Biochemist: The target is a DUF1349 domain-containing protein from Sphaerochaeta, possibly just one domain of it: MGKPRSWDKDHRTVSLSVEPQMHLPDGPLLLAVSDDDFSCNMTLSSSGNHVFAGVCFYHLDTDYIGIGISTESLEIHVMINGFLNYSRIPLKEGSNQAIWSMKRRGSHLSIGYRRQSSDSVTWVGSYTLPGIQKSVSFGPYFANEGSEDAKASMSALDYKKEI

The starting binder is a nanobody, numbered sequentially along its chain: QVQLVESGGGSVQPGESLRLSCQASGRISDFNNVAWYRQAPGKQRELVARINSAGKTEYGDSAWGRFTISRDNTRNTVYLQMTSLNVEDTAVYYCNGIRIPPRRRFGADDYWGRGTQVTVSS

The two are predicted to dock like this:
């Protein structure tokens, strides 16, 4: 059961509305489940200045990683063994859109992003999630901290199993 | 709106003990982490100990074996019991709380107290 289950295999755009103060995946989940070592790229975008868009790896409520970007900051959540390490880093030139890169090698997980396909990836971090034996959930993360509805989208999904 | 207030600091001699208290104006049980950090003059702030909502604890290298963190939900307080104090423990000790808002996995509020001074000297 290592294949992504909730995503269109033809890499079509997925668009949704994110209400004020709403954080995905707490609503309808966009997470896929994989048993593989893999690399994955996806383009995430959002409307407005107070919406974070990024990616997450999820194992348990006590063990997950989420990294997202807004026009103003980078947000990093690392929950390991029930302890949260959280950072919000101001960005002078944030973005409503980025290409996100994810890597999994066993329990070792990496997340990075870039603004254009011609750029090299800025790797934000690499983490070991203890307790991952086989399956991990992964996918887009959106959080609307603004006061108005926002639109969010995922496109250009590219998942590659590593042999 | 939530405040964390430290108390229990003071001056002691090497080998003595102190207990620090961190009291929250809201519910201490709403925090995912409550932690003690310390900062000596000219040094970076470092983790001393932390406790999560399930009661699990972690300790920084400088505190291991000598300090104990605990939580009392009825008094809405987290304690740091420090024993076998030495001069290197002289610092301002800060209480920190991290709260994940209800129904979220991502986003957090980070709260800091004003700190309490601990001085160990002959």
């Amino acid at each position: 059961m290592g294949k992504p289950r909730s995503w269109d295999k033809d890499h079509r755009t997925v668009s949704l509305s994110v209400e004020p103060q709403m954080h995905l995946p707490d609503g309808p989940l966009l997470l896929a489940v994989s048993d593989d070592d893999f690399s994955c790229n996806m383009t995430l975008s959002s409307s407005g200045n107070h919406v974070f868009a990024g990616v997450c790896f999820y194992h348990l409520d006590t063990d997950y990683i989420g990294i997202g970007i807004s026009t103003e900051s980078l947000e990093i959540h690392v929950m390991i063994n029930g302890f949260l390490n959280y950072s919000r880093i101001p960005l002078k030139e944030g973005s409503n859109q980025a290409i996100w890169s994810m890597k999994r090698r066993g329990s070792h997980l990496s997340i990075g992003y870039r603004r254009q396909s011609s750029d090299s990836v800025t790797w934000v971090g690499s983490y070991t999630l203890p307790g991952i034996q086989k399956s991990v959930s992964f996918g887009p993360y959106f959080a609307n901290e603004g006061s108005e509805d926002a639109k969010a989208s995922m496109s250009a999904l590219d998942y590659k199993k590593e042999i | 709106q939530v405040q964390l207030v430290e108390s229990g600091g003071g001056s002691v001699q090497p080998g003595e003990s102190l207990r620090l208290s961190c009291q929250a104006s809201g519910r201490i049980s709403d925090f995912n982490n409550v932690a003690w950090y310390r900062q000596a003059p000219g040094k970076q702030r470092e983790l001393v100990a932390r406790i999560n909502s399930a009661g699990k604890t972690e300790y920084g290298d400088s505190a291991w074996g000598r300090f104990t963190i605990s939580r009392d939900n009825t008094r809405n307080t987290v304690y740091l019991q420090m024993t076998s104090l030495n001069v290197e423990d002289t610092a301002v000790y800060y209480c920190n709380g991290i709260r994940i808002p209800p129904r979220r996995r991502f986003g957090a509020d980070d709260y800091w107290g004003r700190g309490t001074q601990v001085t160990v000297s002959s």

Where does it sit?

Structural biologist: Mostly on β-strands. Its CDR1 and CDR2 gather around target G82 to N85, while CDR3 reaches target Y64, H77, Y86 and Y141. All structures and binding effects here are computed estimates, which experiments would have to confirm.

Biochemist: What does the nanobody variant N52Y+E58L+R103N do?

Structural biologist: N52 and E58 in CDR2 lie against target F83, with N52 also hydrogen-bonding to the target's G82 backbone. R103 in CDR3 grazes target D26. The combination is predicted to be very damaging, and no reliable pose emerges. Tyrosine may be too bulky at 52, but no mutation is isolated.

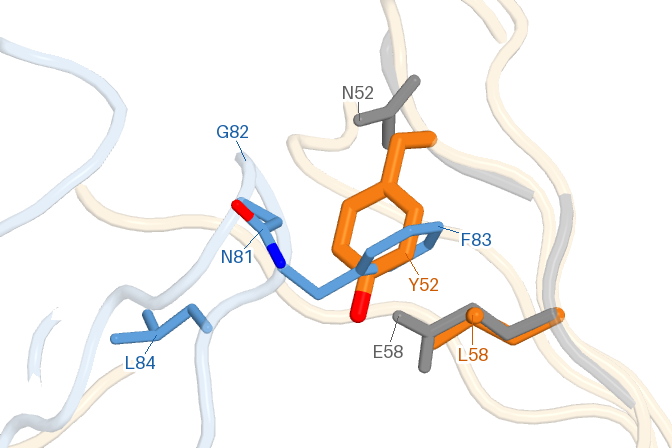
N52Y+E58L overlaid on the earlier pose near target G82 and F83, with old side chains gray, new ones orange and target residues blue. Only one of the repeated predictions is pictured each time, with dashes for its possible hydrogen bonds; the description keeps to bonds found in a majority of the models.

Biochemist: And A54Y+P102N+G107S?

Structural biologist: A54 and P102 have no lasting target contact, and G107's backbone hydrogen-bonds to target H77. This variant is computed to be favorable and becomes the best design so far. Y54 now meets target T62 and S107 meets target H23, while N102 stays free. Binder N32, R105 and F106 also gain target M79, P25 and L24, respectively. The broader footprint may explain the gain.

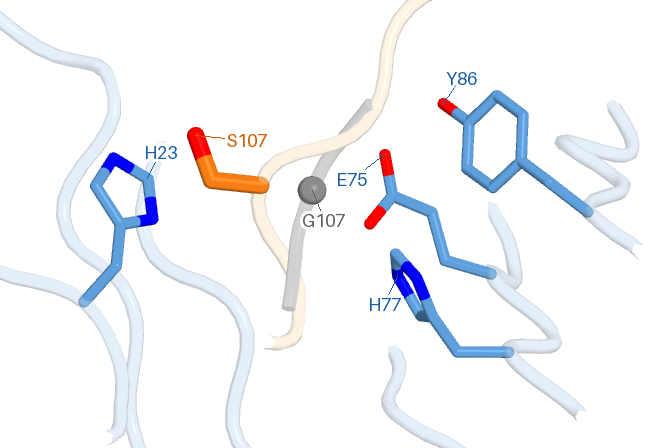
G107S with target H23, E75, H77 and Y86.

Biochemist: Building on that, what about E58D alone?

Structural biologist: E58 rests on target F83. Shortening it is expected to reduce affinity sharply, and the nanobody has no dependable placement. The charge is unchanged, so reach may matter with these particular neighbors.

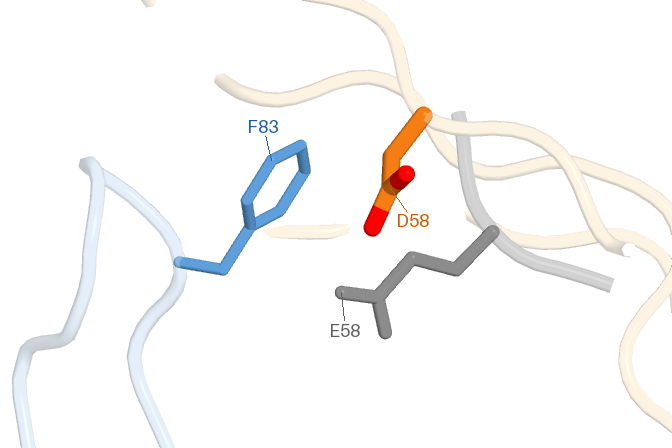
E58D beside target F83.

Biochemist: How does I51F+F106W+A108P fare?

Structural biologist: I51 only brushes target F83. F106 nestles among target L24, C56, Y64, I65, G66, H77 and Y141, and A108 touches target Y86 and hydrogen-bonds to it through its backbone. The set is computed to be highly unfavorable, without a credible complex. Tryptophan could overfill the pocket, and proline lacks a backbone NH.

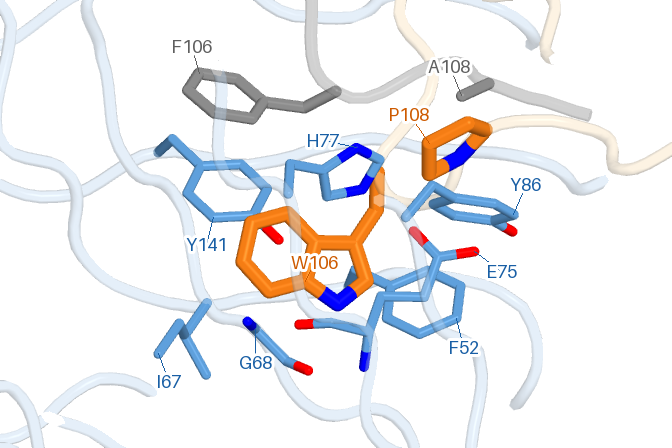
F106W+A108P overlaid on the earlier pose near target H77, Y86 and Y141.

Biochemist: What happens with N33T+I51A+Y54I?

Structural biologist: N33 in CDR1 contacts target F83 and L84 and hydrogen-bonds to the latter's backbone. I51 skims target F83, and Y54 leans on target T62. The variant is predicted to be severely damaging, with its position unresolved. Threonine may not reach that backbone, though the other mutations could matter as much.

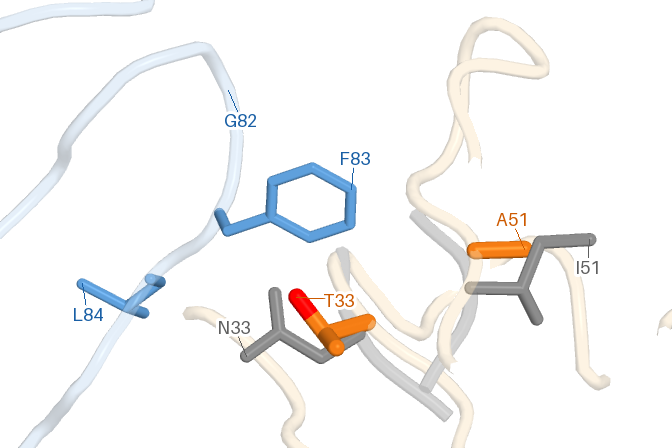
N33T+I51A near target G82, F83 and L84.

Biochemist: And R105K?

Structural biologist: R105 touches target P25, Y58 and Y64, forms a salt bridge with target D61, and shares a backbone hydrogen bond with target L24. Lysine is predicted to be tolerated, with no real gain, so arginine stays. K105 keeps the tyrosine contacts and salt bridge but loses the rest, and binder F106 leaves target L24. A long, positive side chain seems sufficient.

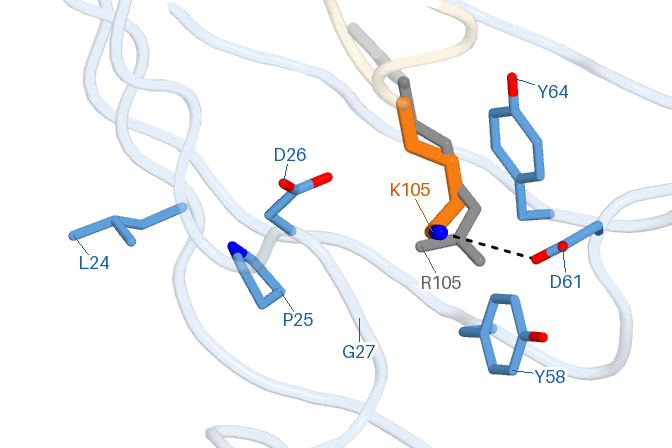
R105K with target L24, P25, Y58, D61 and Y64.

Biochemist: What about Y54N+F106A+S107P?

Structural biologist: Y54 sits on target T62, F106 in its pocket, and S107 against target H23. A large drop in affinity is expected, and no convincing pose forms. Alanine would leave the pocket mostly empty, and proline may distort the loop.

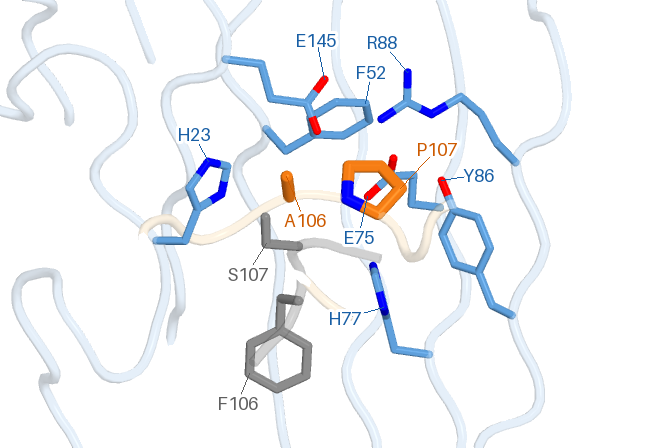
F106A+S107P overlaid on the earlier pose near target H23, H77 and Y86.

Biochemist: Suppose F106L is made by itself?

Structural biologist: That replaces the ring lying among target Y64, H77 and Y141. It is computed to be strongly unfavorable, with no trustworthy pose. Leucine is also hydrophobic, so the pocket probably needs phenylalanine's flat aromatic shape.

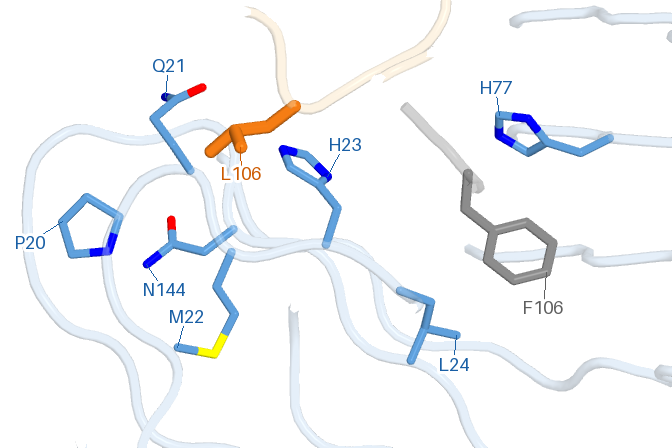
F106L overlaid on the earlier pose near target H23, L24 and H77.

Biochemist: And R50K+R104K+F106L?

Structural biologist: Besides F106's pocket contacts, R50 lies on target F83 and hydrogen-bonds to target N85, while R104 forms a salt bridge with target D26. This is predicted to be very damaging too, again without a settled pose. F106L could account for that alone, so we learn little about the lysines.

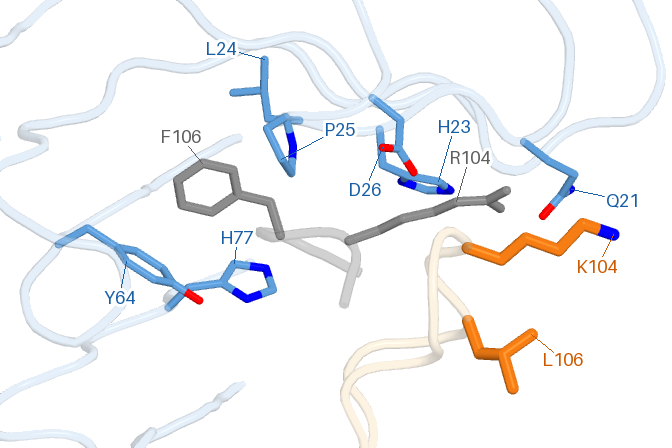
F106L+R104K overlaid on the earlier pose near target D26, Y64 and H77.

Biochemist: What does K56D+E58D+I98L do?

Structural biologist: K56 and E58 both touch target F83, and I98 in CDR3 touches target L84 and Y86. The trio is expected to enhance affinity and becomes the best design so far. Both aspartates stay on F83, and L98 keeps only L84. CDR3 shifts: binder I100 reaches target H77, and R104 gains a salt bridge with target E75, albeit near the like-charged target R88. Binder R105 loses target P25, and F106 loses target L24 and I65. Since E58D alone was computed to be unfavorable, its effect apparently depends on the accompanying mutations.

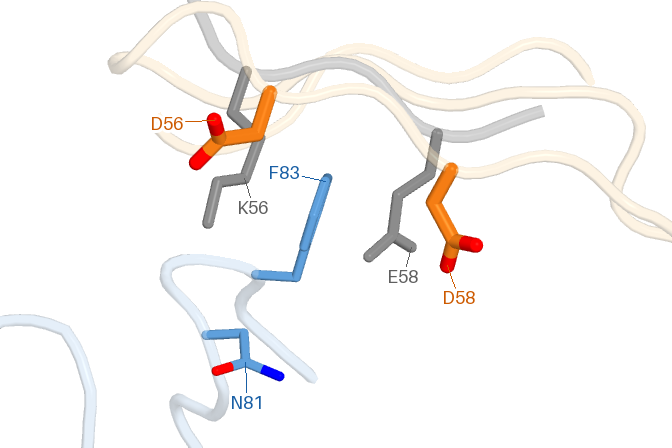
K56D+E58D near target N81 and F83.

Biochemist: From that design, what about Y54H+R104K+F106D?

Structural biologist: Y54 touches target T62 and G82. R104 now lies along target H23, F52 and A143, with salt bridges to target E75 and E145. F106 occupies its pocket, which now includes target L29. The variant is computed to be deeply unfavorable and finds no reliable placement. Burying a charge at 106 is a plausible cause.

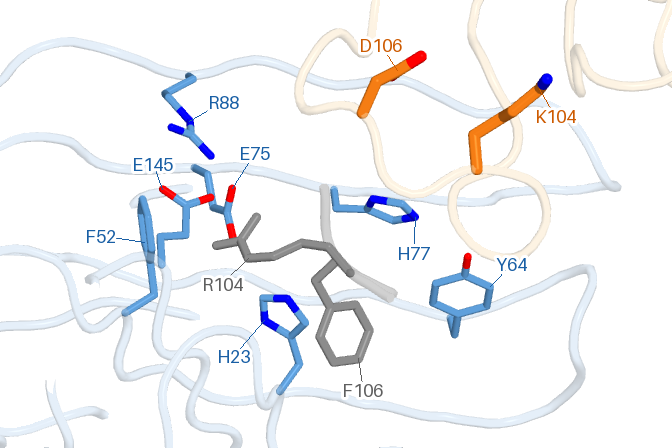
F106D+R104K overlaid on the earlier pose near target Y64, E75, H77 and E145.

Biochemist: And T57I+L98A+R103T?

Structural biologist: T57 hardly meets target F83, L98 rests on target L84, and R103's backbone hydrogen-bonds to target H23. Affinity is expected to fall steeply, and the pose becomes uncertain. Alanine may cover L84 too poorly, but that is not tested separately.

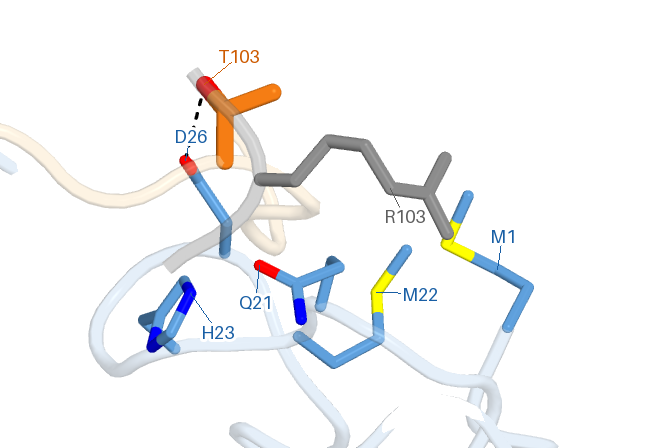
R103T near target Q21, H23 and D26.

Biochemist: How about T57P?

Structural biologist: T57 has only that glancing contact with target F83, yet proline is predicted to be highly damaging, leaving no credible pose. It may disrupt the backbone that positions binder D56 and D58.

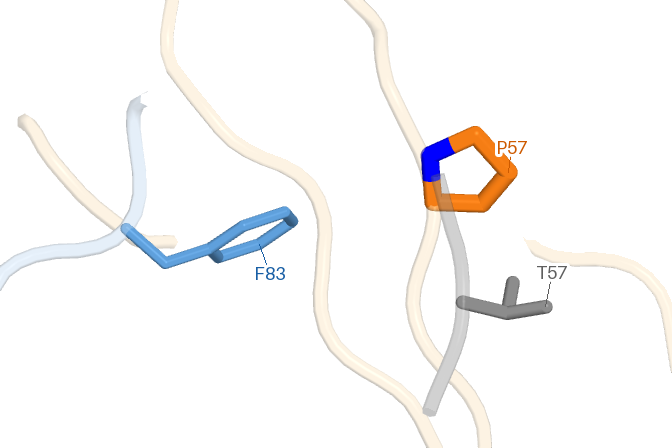
T57P beside target F83.

Biochemist: What of N33D+R50V+A108P?

Structural biologist: N33 hydrogen-bonds to the target's L84 backbone, R50 engages target F83 and N85, and A108 touches target Y86. Together the mutations are computed to be very unfavorable, with no dependable complex. Each removes a hydrogen-bond donor, which could be costly here.

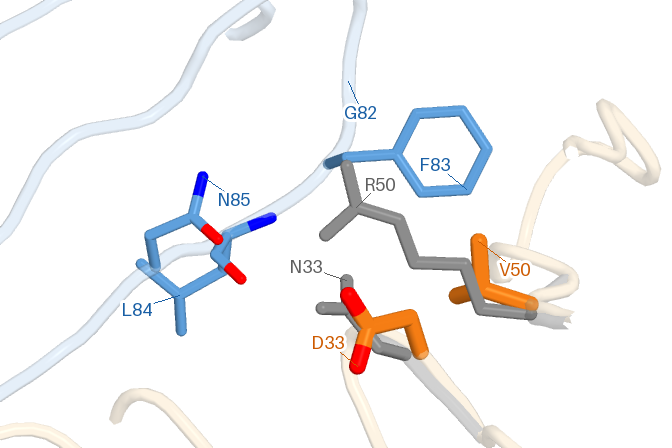
N33D+R50V overlaid on the earlier pose near target F83, L84 and N85.

Biochemist: And F31I?

Structural biologist: F31 in CDR1 makes no persistent target contact. Even so, the mutation is expected to reduce affinity greatly, and no clear pose remains. Contacts don't explain it, though the ring may brace the loop.

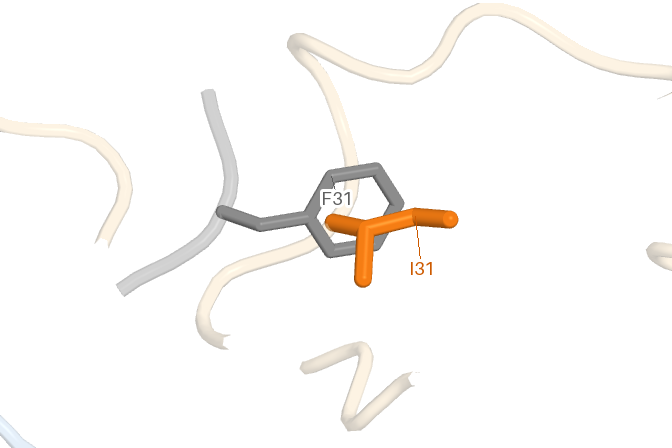
F31I, with no target residue close enough to draw.

Biochemist: What does R50A+D58N+S107D do?

Structural biologist: R50 and D58 contact target F83, R50 hydrogen-bonds to target N85, and S107 now hydrogen-bonds to target H77 and Y86. The variant is predicted to be severely damaging. The nanobody adopts a different pose, with A50 and N58 on target R12, N58 bonded to the target's T13 backbone, and D107 paired with target R5. These contacts apparently make a poor substitute for the original ones.

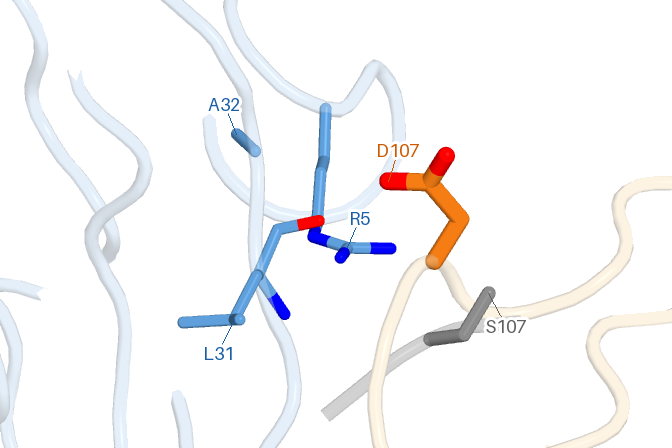
S107D near target R5, L31 and A32, with the old binder overlaid on the new pose.

Biochemist: And R99K?

Structural biologist: R99 in CDR3 has no stable contact with the target. Lysine is predicted to be advantageous and is kept. K99 has no such contact either, so any benefit is probably indirect, perhaps through loop shape.

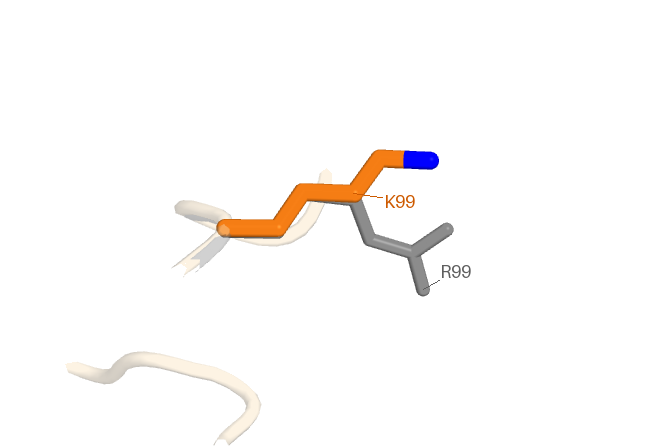
R99K, with no target residue close enough to draw.

Biochemist: Which design is best overall?

Structural biologist: The one carrying A54Y+K56D+E58D+I98L+R99K+P102N+G107S. It is computed to be far more favorable than the start, with a confidently modelled interface: QVQLVESGGGSVQPGESLRLSCQASGRISDFNNVAWYRQAPGKQRELVARINSYGDTDYGDSAWGRFTISRDNTRNTVYLQMTSLNVEDTAVYYCNGLKIPNRRRFSADDYWGRGTQVTVSS

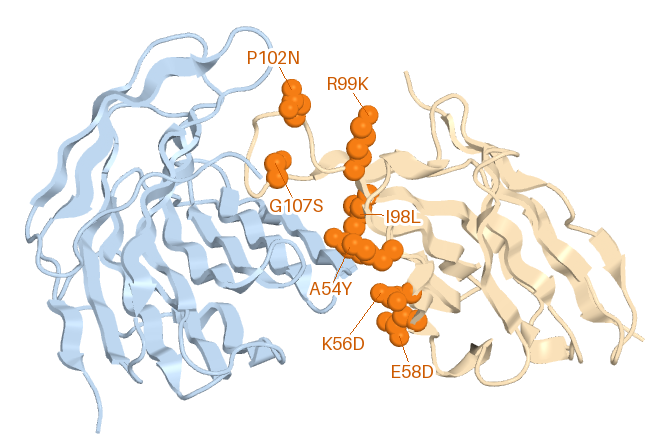
The final complex, with the target pale blue, the binder pale orange and side chains that differ from the start as orange spheres.

Biochemist: So what does this target want from a binder?

Structural biologist: The predictions favor phenylalanine at binder 106, in the pocket lined by target L29, C56, Y64, G66, H77 and Y141. Beside it, they favor arginine at 104 for target E75 and E145, a long positive residue at 105, and small residues at 107 and 108 against target H77 and Y86.

Along target G82 to N85, the favored design uses binder N32, N33, R50 and N52 for hydrogen bonds, and hydrophobic L98 and I100 to cover target L84. Binder Y54 rests on target T62, and D56 and D58 on target F83. Most of these preferences rest on contacts and grouped mutations, so they are tentative.

The clearest things to avoid are replacing binder F106, putting proline at 57, and shortening E58 without its accompanying mutations. Residues with no steady target contact count too: the predictions favor lysine over arginine at 99, and phenylalanine over isoleucine at 31.